Mutations in a minibinder against a Methylobacterium DUF4224 protein

The target is a DUF4224 domain-containing protein from an unclassified Methylobacterium.

Target sequence, possibly a single domain of the protein: MLQTYKIDAALKGRGRKTLRCASAWVAYEQRDRLVRQGWTVSVLDHAMKPVAVDHLEAAALAESGNAMRGA

Starting sequence of the 83-residue minibinder: GGEEEKEEEAERLLEEVLREVRRIPGKASEPLAFPVKVVVNRPERRGLNVDIKELLNEIIRQIRKNSGNPREIFRYLLSLASQ

Backbone model:
């Protein structure tokens, strides 16, 4: 099953926001979008532990591999 | 050119890569789009100096070469994403 993630983002002058992500793939894309917009972004797993971007990439690639097996 | 010309050509090549992925029959085409995005984004994220146009052209070549074998394409993309 898919793991959930939380994104905490902060941008000076704009404040803070939190996004809930239903998959690593969604979290990766949202992280990328927010970083490109200038936000300082932290990704947390369901246990609220920080997740490095390389780990997030690996989790999202594993999701894609699982989808390939079901295809 | 310049930086804008390189970005525009890279975007066009990325769209061509995704178009080639969509030509792959069946449900396998959707999960292939993500490793393409990882491979394109990782060098920039890590600050590596990679020729993005040459990378995308090579990906297109490999997709066309293996069009009947989507698992082989996925394996190829995964190997690139692991670098």
């Amino acid at each position: 099953m898919l793991q959930t993630y939380k994104i905490d983002a902060a941008l000076k002058g704009r404040g803070r926001k939190t996004l809930r992500c239903a998959s690593a793939w969604v979290a990766y894309e949202q992280r990328d979008r927010l970083v490109r917009q200038g936000w300082t972004v932290s990704v947390l797993d369901h246990a609220m532990k920080p997740v490095a971007v390389d780990h997030l990439e690996a989790a999202a690639l594993a999701e894609s591999g699982n989808a390939m097996r079901g295809a | 050119g310049g930086e804008e010309e390189k970005e525009e050509e890279a975007e066009r090549l990325l769209e061509e890569v995704l178009r080639e992925v969509r030509r792959i029959p069946g449900k396998a085409s959707e999960p292939l789009a993500f490793p393409v995005k990882v491979v394109v984004n990782r060098p920039e994220r890590r600050g590596l100096n990679v020729d993005i146009k040459e990378l995308l052209n090579e990906i297109i070549r490999q997709i066309r070469k293996n069009s009947g074998n989507p698992r082989e394409i996925f394996r190829y993309l995964l190997s690139l994403a692991s670098q």

None of these binders has been made or assayed; all structures and effects on binding are predictions.

The first mutant combines E44A in binder helix 2 with R71A in helix 4, and is predicted to be neutral. Trimming these charged side chains to methyl groups leaves the binder, like the starting design, without a reliable placement on the target. The starting design remains the reference, the best design so far, on which the next mutant is built.

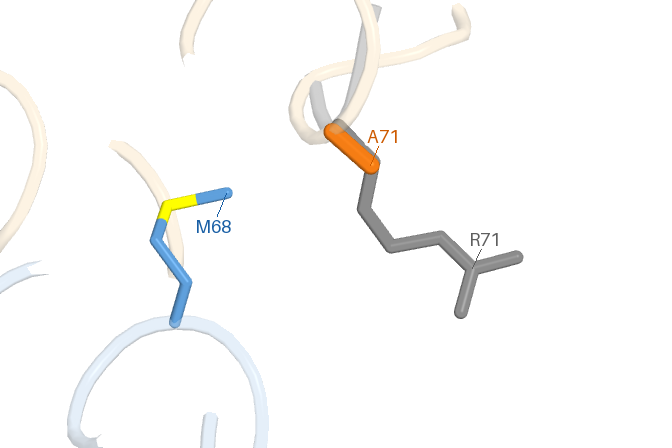
R71A is shown near target M68, with the old side chain in gray, the new one in orange and the target in blue. The close-ups each come from a single predicted structure, whose polar contacts are dashed; some don't hold up in repeat predictions, and the text doesn't count them.

With R45N in helix 2 and F74N in helix 4, the design ranks lower. Small amides replace a positive charge and an aromatic ring, but there is no dependable model of the complex to explain the decline.

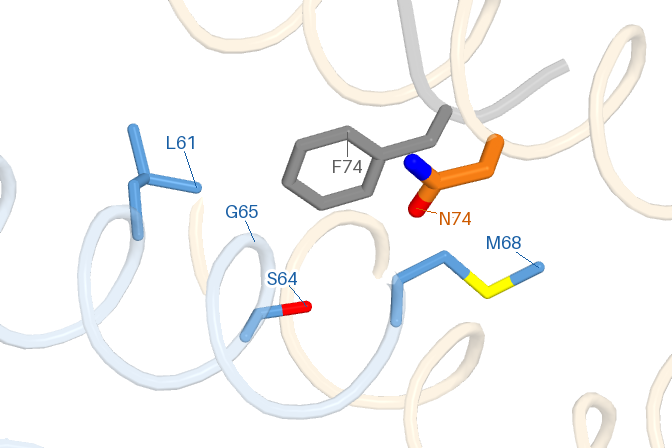
F74N is shown with target L61, S64, G65 and M68.

The helix 2 pair L32M and R42Y is predicted to be deleterious. Methionine keeps position 32 hydrophobic, while tyrosine exchanges a charge for a ring. The binding mode is still uncertain, so no contact can be blamed.

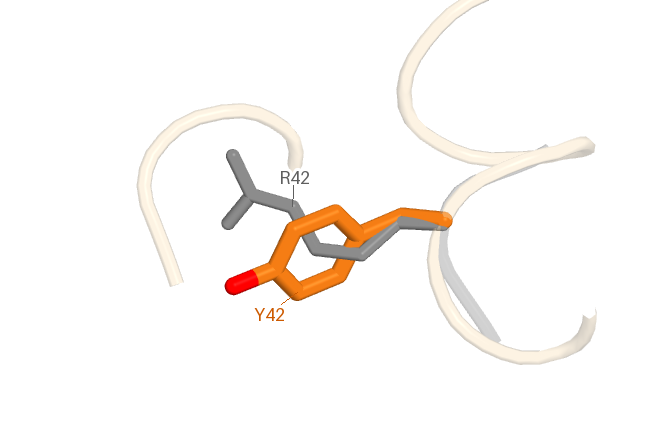
R42Y is shown with the old binder laid onto the new pose and no target residue close enough to draw.

For E44D and R45K, neighbors in helix 2, the predicted effect is negative. Both mutations preserve charge and shorten the side chain. Again the binder has no settled position from which to infer a cause.

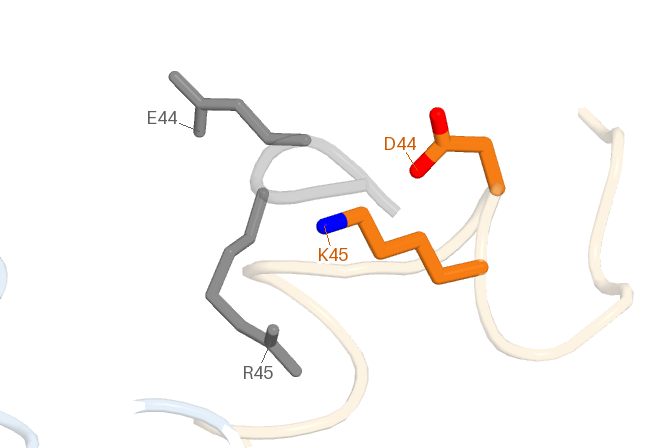
R45K and E44D are shown with the old binder laid onto the new pose and no target residue nearby.

Combining F34L in helix 2 with F74Y in helix 4 is expected to enhance affinity greatly. The binder now docks in a well-defined way, with L34 against target W25, Y28, A60 and S64. Binder Y74 rests on target S64, G65 and M68, and hydrogen-bonds to S64 and the backbone of L61 and G65. Leucine may fit beside the target's aromatic rings better than phenylalanine, and the tyrosine hydroxyl may fix the orientation, although their contributions cannot be separated. This mutant becomes the reference.

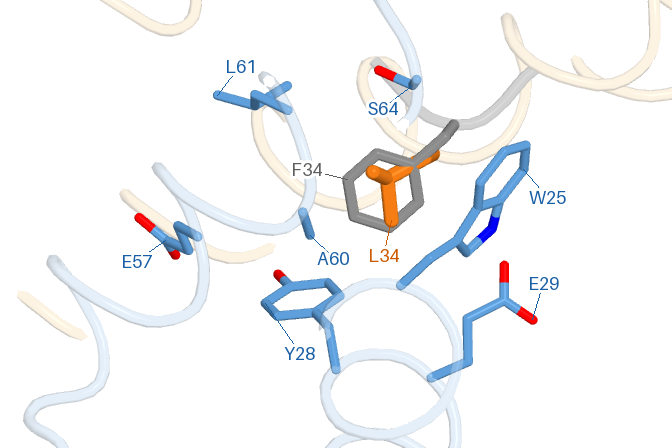
F34L is shown among target W25, Y28, A60, L61 and S64.

A mutant carrying V38K in helix 2 and L78S in helix 4 ranks far lower. In the reference, V38 lies against target Y28, E57 and L61, and binder L78 also covers L61. After mutation the defined binding mode disappears, plausibly because a charge and a small polar group are poor partners for this largely hydrophobic patch.

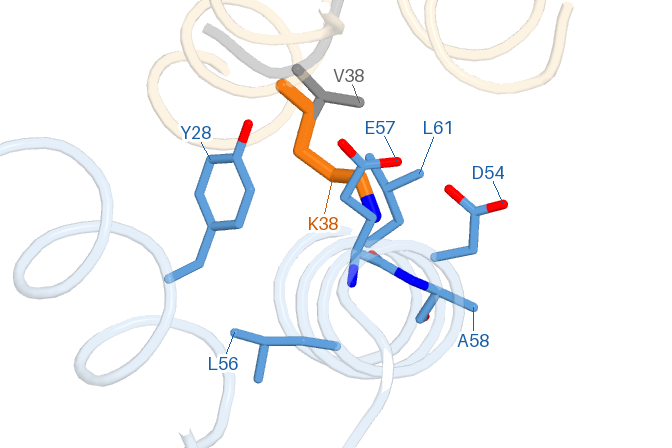
V38K, laid onto the earlier design's pose, is shown with target Y28, D54, E57 and L61.

L32Y in helix 2 together with R71H is predicted to be harmful. Both positions touch target M68 before and after. Elsewhere the binder gains packing on target W25 and L61, but its P31 leaves target A67, its L34 leaves S64, and its Y74 loses the bond to the L61 backbone. The new rings may shift the binder unfavorably.

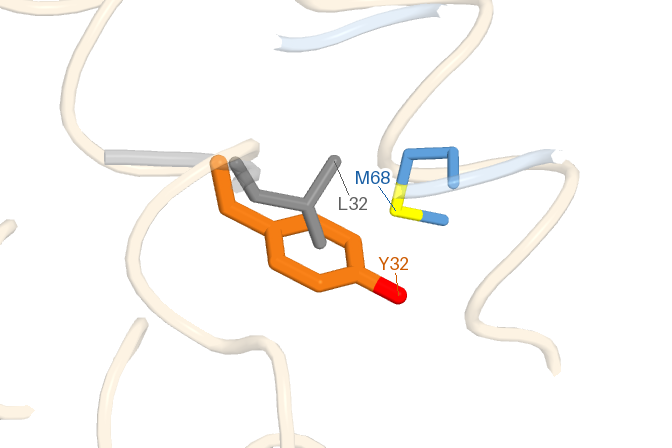
L32Y is shown beside target M68.

A28L and R46K, both in helix 2, are expected to reduce affinity. Leucine settles against target M68 and A71, which alanine only grazes, and lysine retains the salt bridge to target D54. Further contacts form elsewhere, so the modelled interactions do not account for the result.

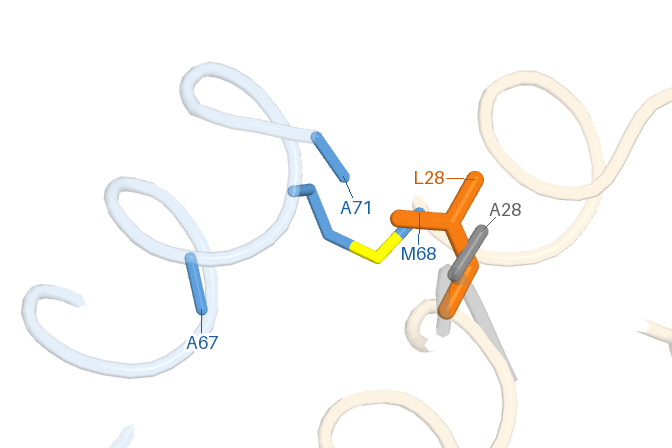
A28L is shown with target A67, M68 and A71.

The predicted effect of P35V in helix 2 with E54G in helix 3 is positive. Proline makes only glancing contact with target L61 and S64, whereas valine packs against L61 and restores a backbone amide hydrogen that may steady the helix. Binder A28 and E30 now engage target M68 and W25, respectively, while binder L34 and L78 release S64 and L61. Binder position 54 has no lasting contact in either form, making valine the likelier, though unproven, cause. Both mutations are carried forward.

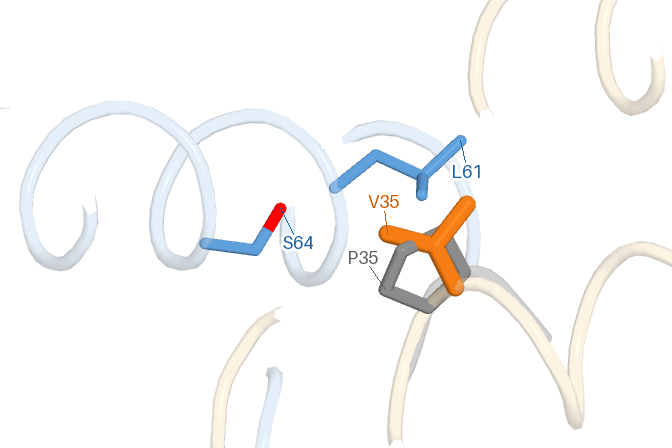
P35V is shown with target L61 and S64.

Introducing P31Y in helix 2 alongside Y74F is predicted to be strongly deleterious. Y31 meets the same target residues as proline: W25, S64, A67 and M68. F74 keeps the ring's packing but, lacking a hydroxyl, cannot hydrogen-bond to target S64 or the nearby backbone. That loss is the more evident explanation, though this pair alone cannot exclude a cost from bulk at position 31.

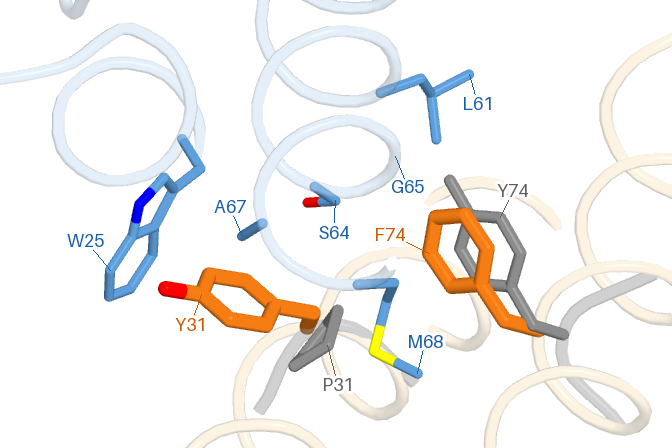
Y74F and P31Y are shown with target W25, L61, S64, G65, A67 and M68.

With L34I and R42M, the binder ranks far lower. Isoleucine keeps target W25 but loses Y28 and A60, perhaps because it branches closer to the backbone than leucine. Uncharged methionine gives up the salt bridge to target E57. The links from binder N41 to target D32 and from binder R46 to target D54 also break, suggesting a disturbance along helix 2 to which either mutation could contribute.

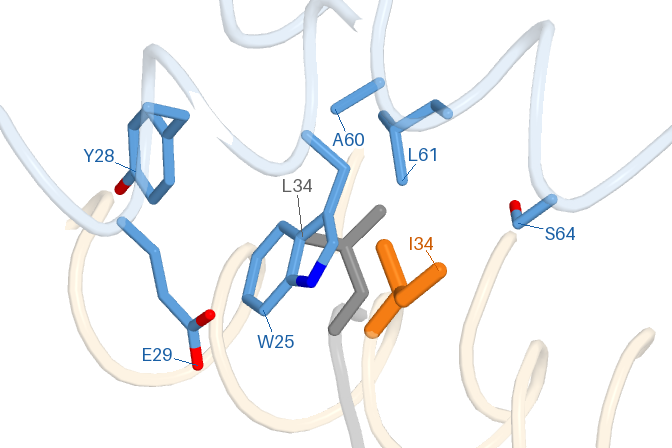
L34I is shown among target W25, Y28, A60, L61 and S64.

L32I and K37R, both in helix 2, are predicted to be beneficial. Position 32 now has no persistent target contact with either side chain. At position 37, the salt bridge moves from target E29 to D32, which arginine's longer reach and broad guanidinium group may suit, although the mutation is not examined alone. Binder Y74 loses its bond to the target L61 backbone, so that particular bond appears dispensable. The reference takes on both mutations.

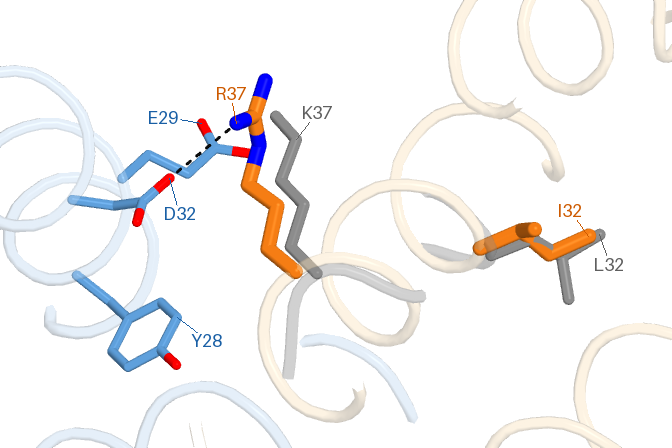
K37R and L32I are shown with target Y28, E29 and D32.

V17A in helix 1, paired with R42K, is predicted to be harmless. Position 17 has no consistent contact with the target, and lysine preserves the salt bridge to target E57 while also packing against it. A positive charge of either kind thus seems adequate at position 42. The reference is unchanged.

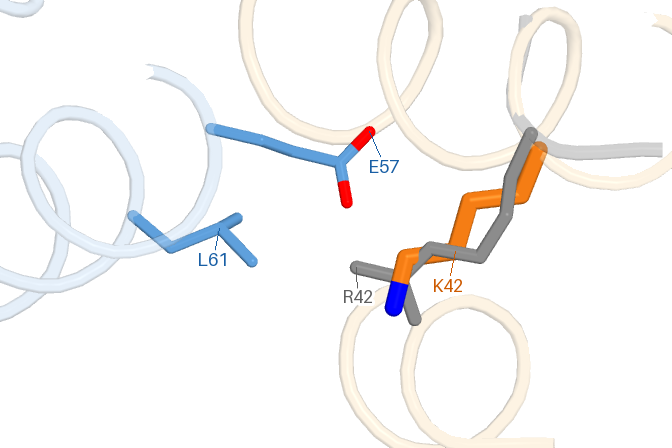
R42K is shown with target E57 and L61.

Mutations L14R in helix 1 and N41D in helix 2 are expected to reduce affinity. L14 only brushes target R36, and arginine finds no stable partner. Binder N41, however, hydrogen-bonds to target Y28, D32 and R36. Aspartate forfeits this network and puts a negative charge beside D32, which probably outweighs the packing gained elsewhere.

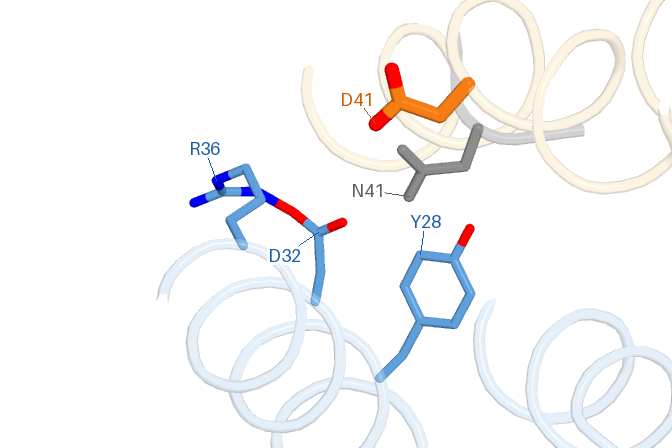
N41D is shown with target Y28, D32 and R36.

When R42K is combined with R71Q, the mutant ranks about level with the reference and is not retained. Lysine again pairs with target E57. Glutamine maintains the packing on target M68 and adds a hydrogen bond to its backbone, suggesting that binder position 71 does not need a charge.

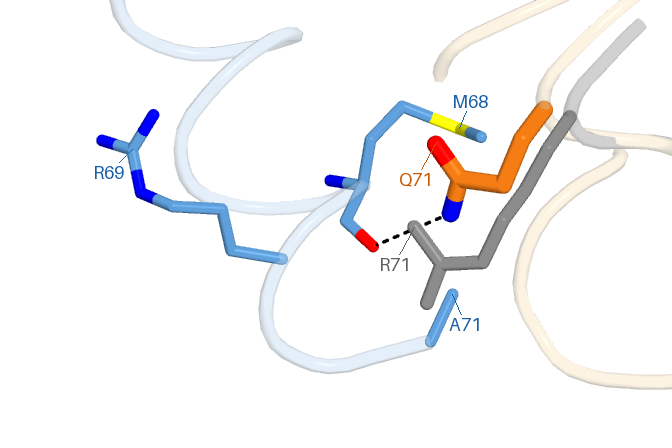
R71Q is shown with target M68, R69 and A71.

For P31N with Y74F, the predicted effect is strongly negative. Asparagine hydrogen-bonds to target S64 but loses proline's packing on W25 and A67. Phenylalanine once more keeps the ring contacts while losing the bonds to target S64 and the G65 backbone. Both losses may matter, and the new bond apparently cannot compensate.

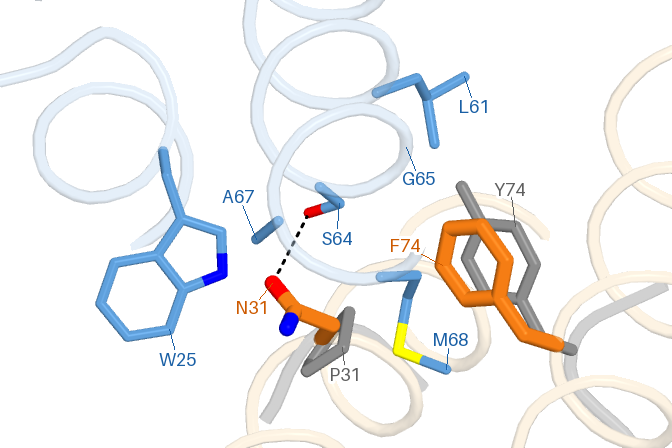
Y74F and P31N are shown with target W25, L61, S64, G65, A67 and M68.

The combination of N41W and R71V is predicted to be harmful. Tryptophan leans on target D32 without reproducing asparagine's hydrogen bonds, and binder R37 loses its salt bridge to that aspartate. The short valine scarcely reaches target M68. Crowding of a polar site and thinner cover of the methionine are both plausible causes.

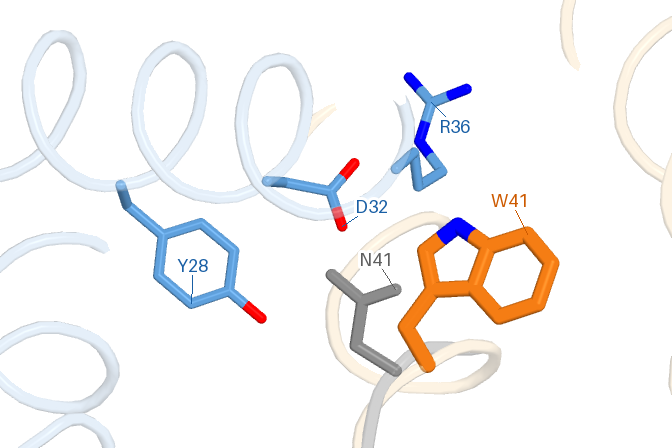
N41W is shown with target Y28, D32 and R36.

E30K with P31Y is predicted to be neutral, leaving the reference in place. Position 30 lies against target W25 with either charge, and Y31 retains proline's partners. Binder V35 loses contact with target L61, while binder L14 and R37 gain packing. Tolerance of P31Y here points to Y74F as the main liability in their earlier pairing, although the backgrounds differ.

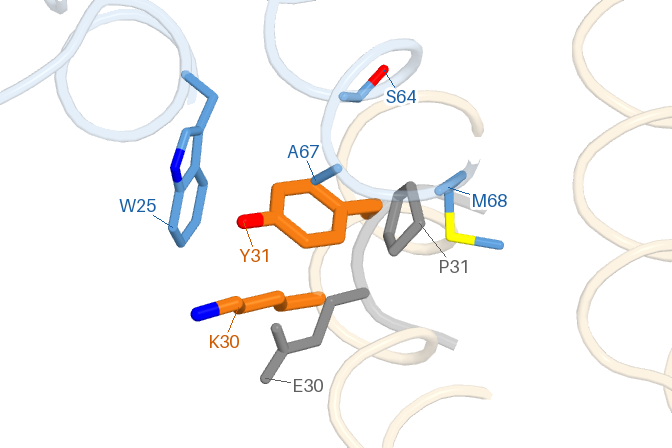
P31Y and E30K are shown with target W25, S64, A67 and M68.

The best design overall carries L32I, F34L, P35V, K37R, E54G and F74Y. It ranks far higher than the starting design and has a confidently predicted interface.

Final sequence: GGEEEKEEEAERLLEEVLREVRRIPGKASEPIALVVRVVVNRPERRGLNVDIKGLLNEIIRQIRKNSGNPREIYRYLLSLASQ

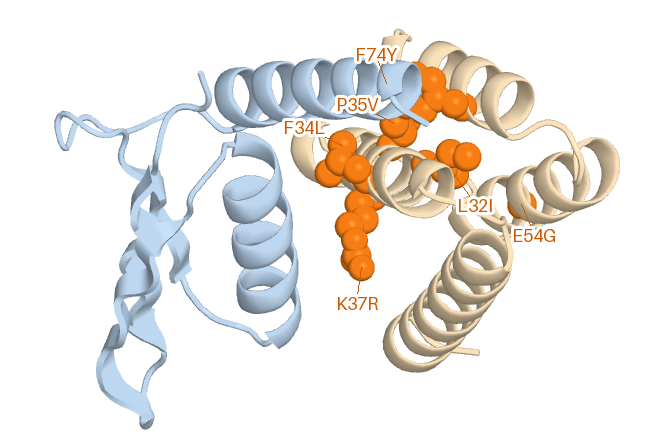
The whole final complex is shown with the target in pale blue, the binder in pale orange and side chains that differ from the start as orange spheres.

The predictions favor a binder that lays compact hydrophobic side chains from helix 2 across target W25, Y28, A60, L61 and M68. Binder P31, L34, V35 and V38 supply most of this surface, flanked by A28 and E30. From helix 4, they favor tyrosine at position 74, with its ring on target M68 and its hydroxyl bonded to S64 and the G65 backbone, supported by arginine or glutamine at position 71. The polar part of the site appears to suit a small neutral amide at binder position 41, between target Y28, D32 and R36, surrounded by positive charges: R37 for target D32, arginine or lysine at 42 for target E57, and R45 for target D54 and E57.

Because the mutations come in pairs, the liabilities are inferred. The predictions argue most strongly against removing the hydroxyl at binder position 74, making 38 and 78 polar, and altering the branching at 34 while neutralizing 42. They also disfavor an acidic or bulky residue at 41.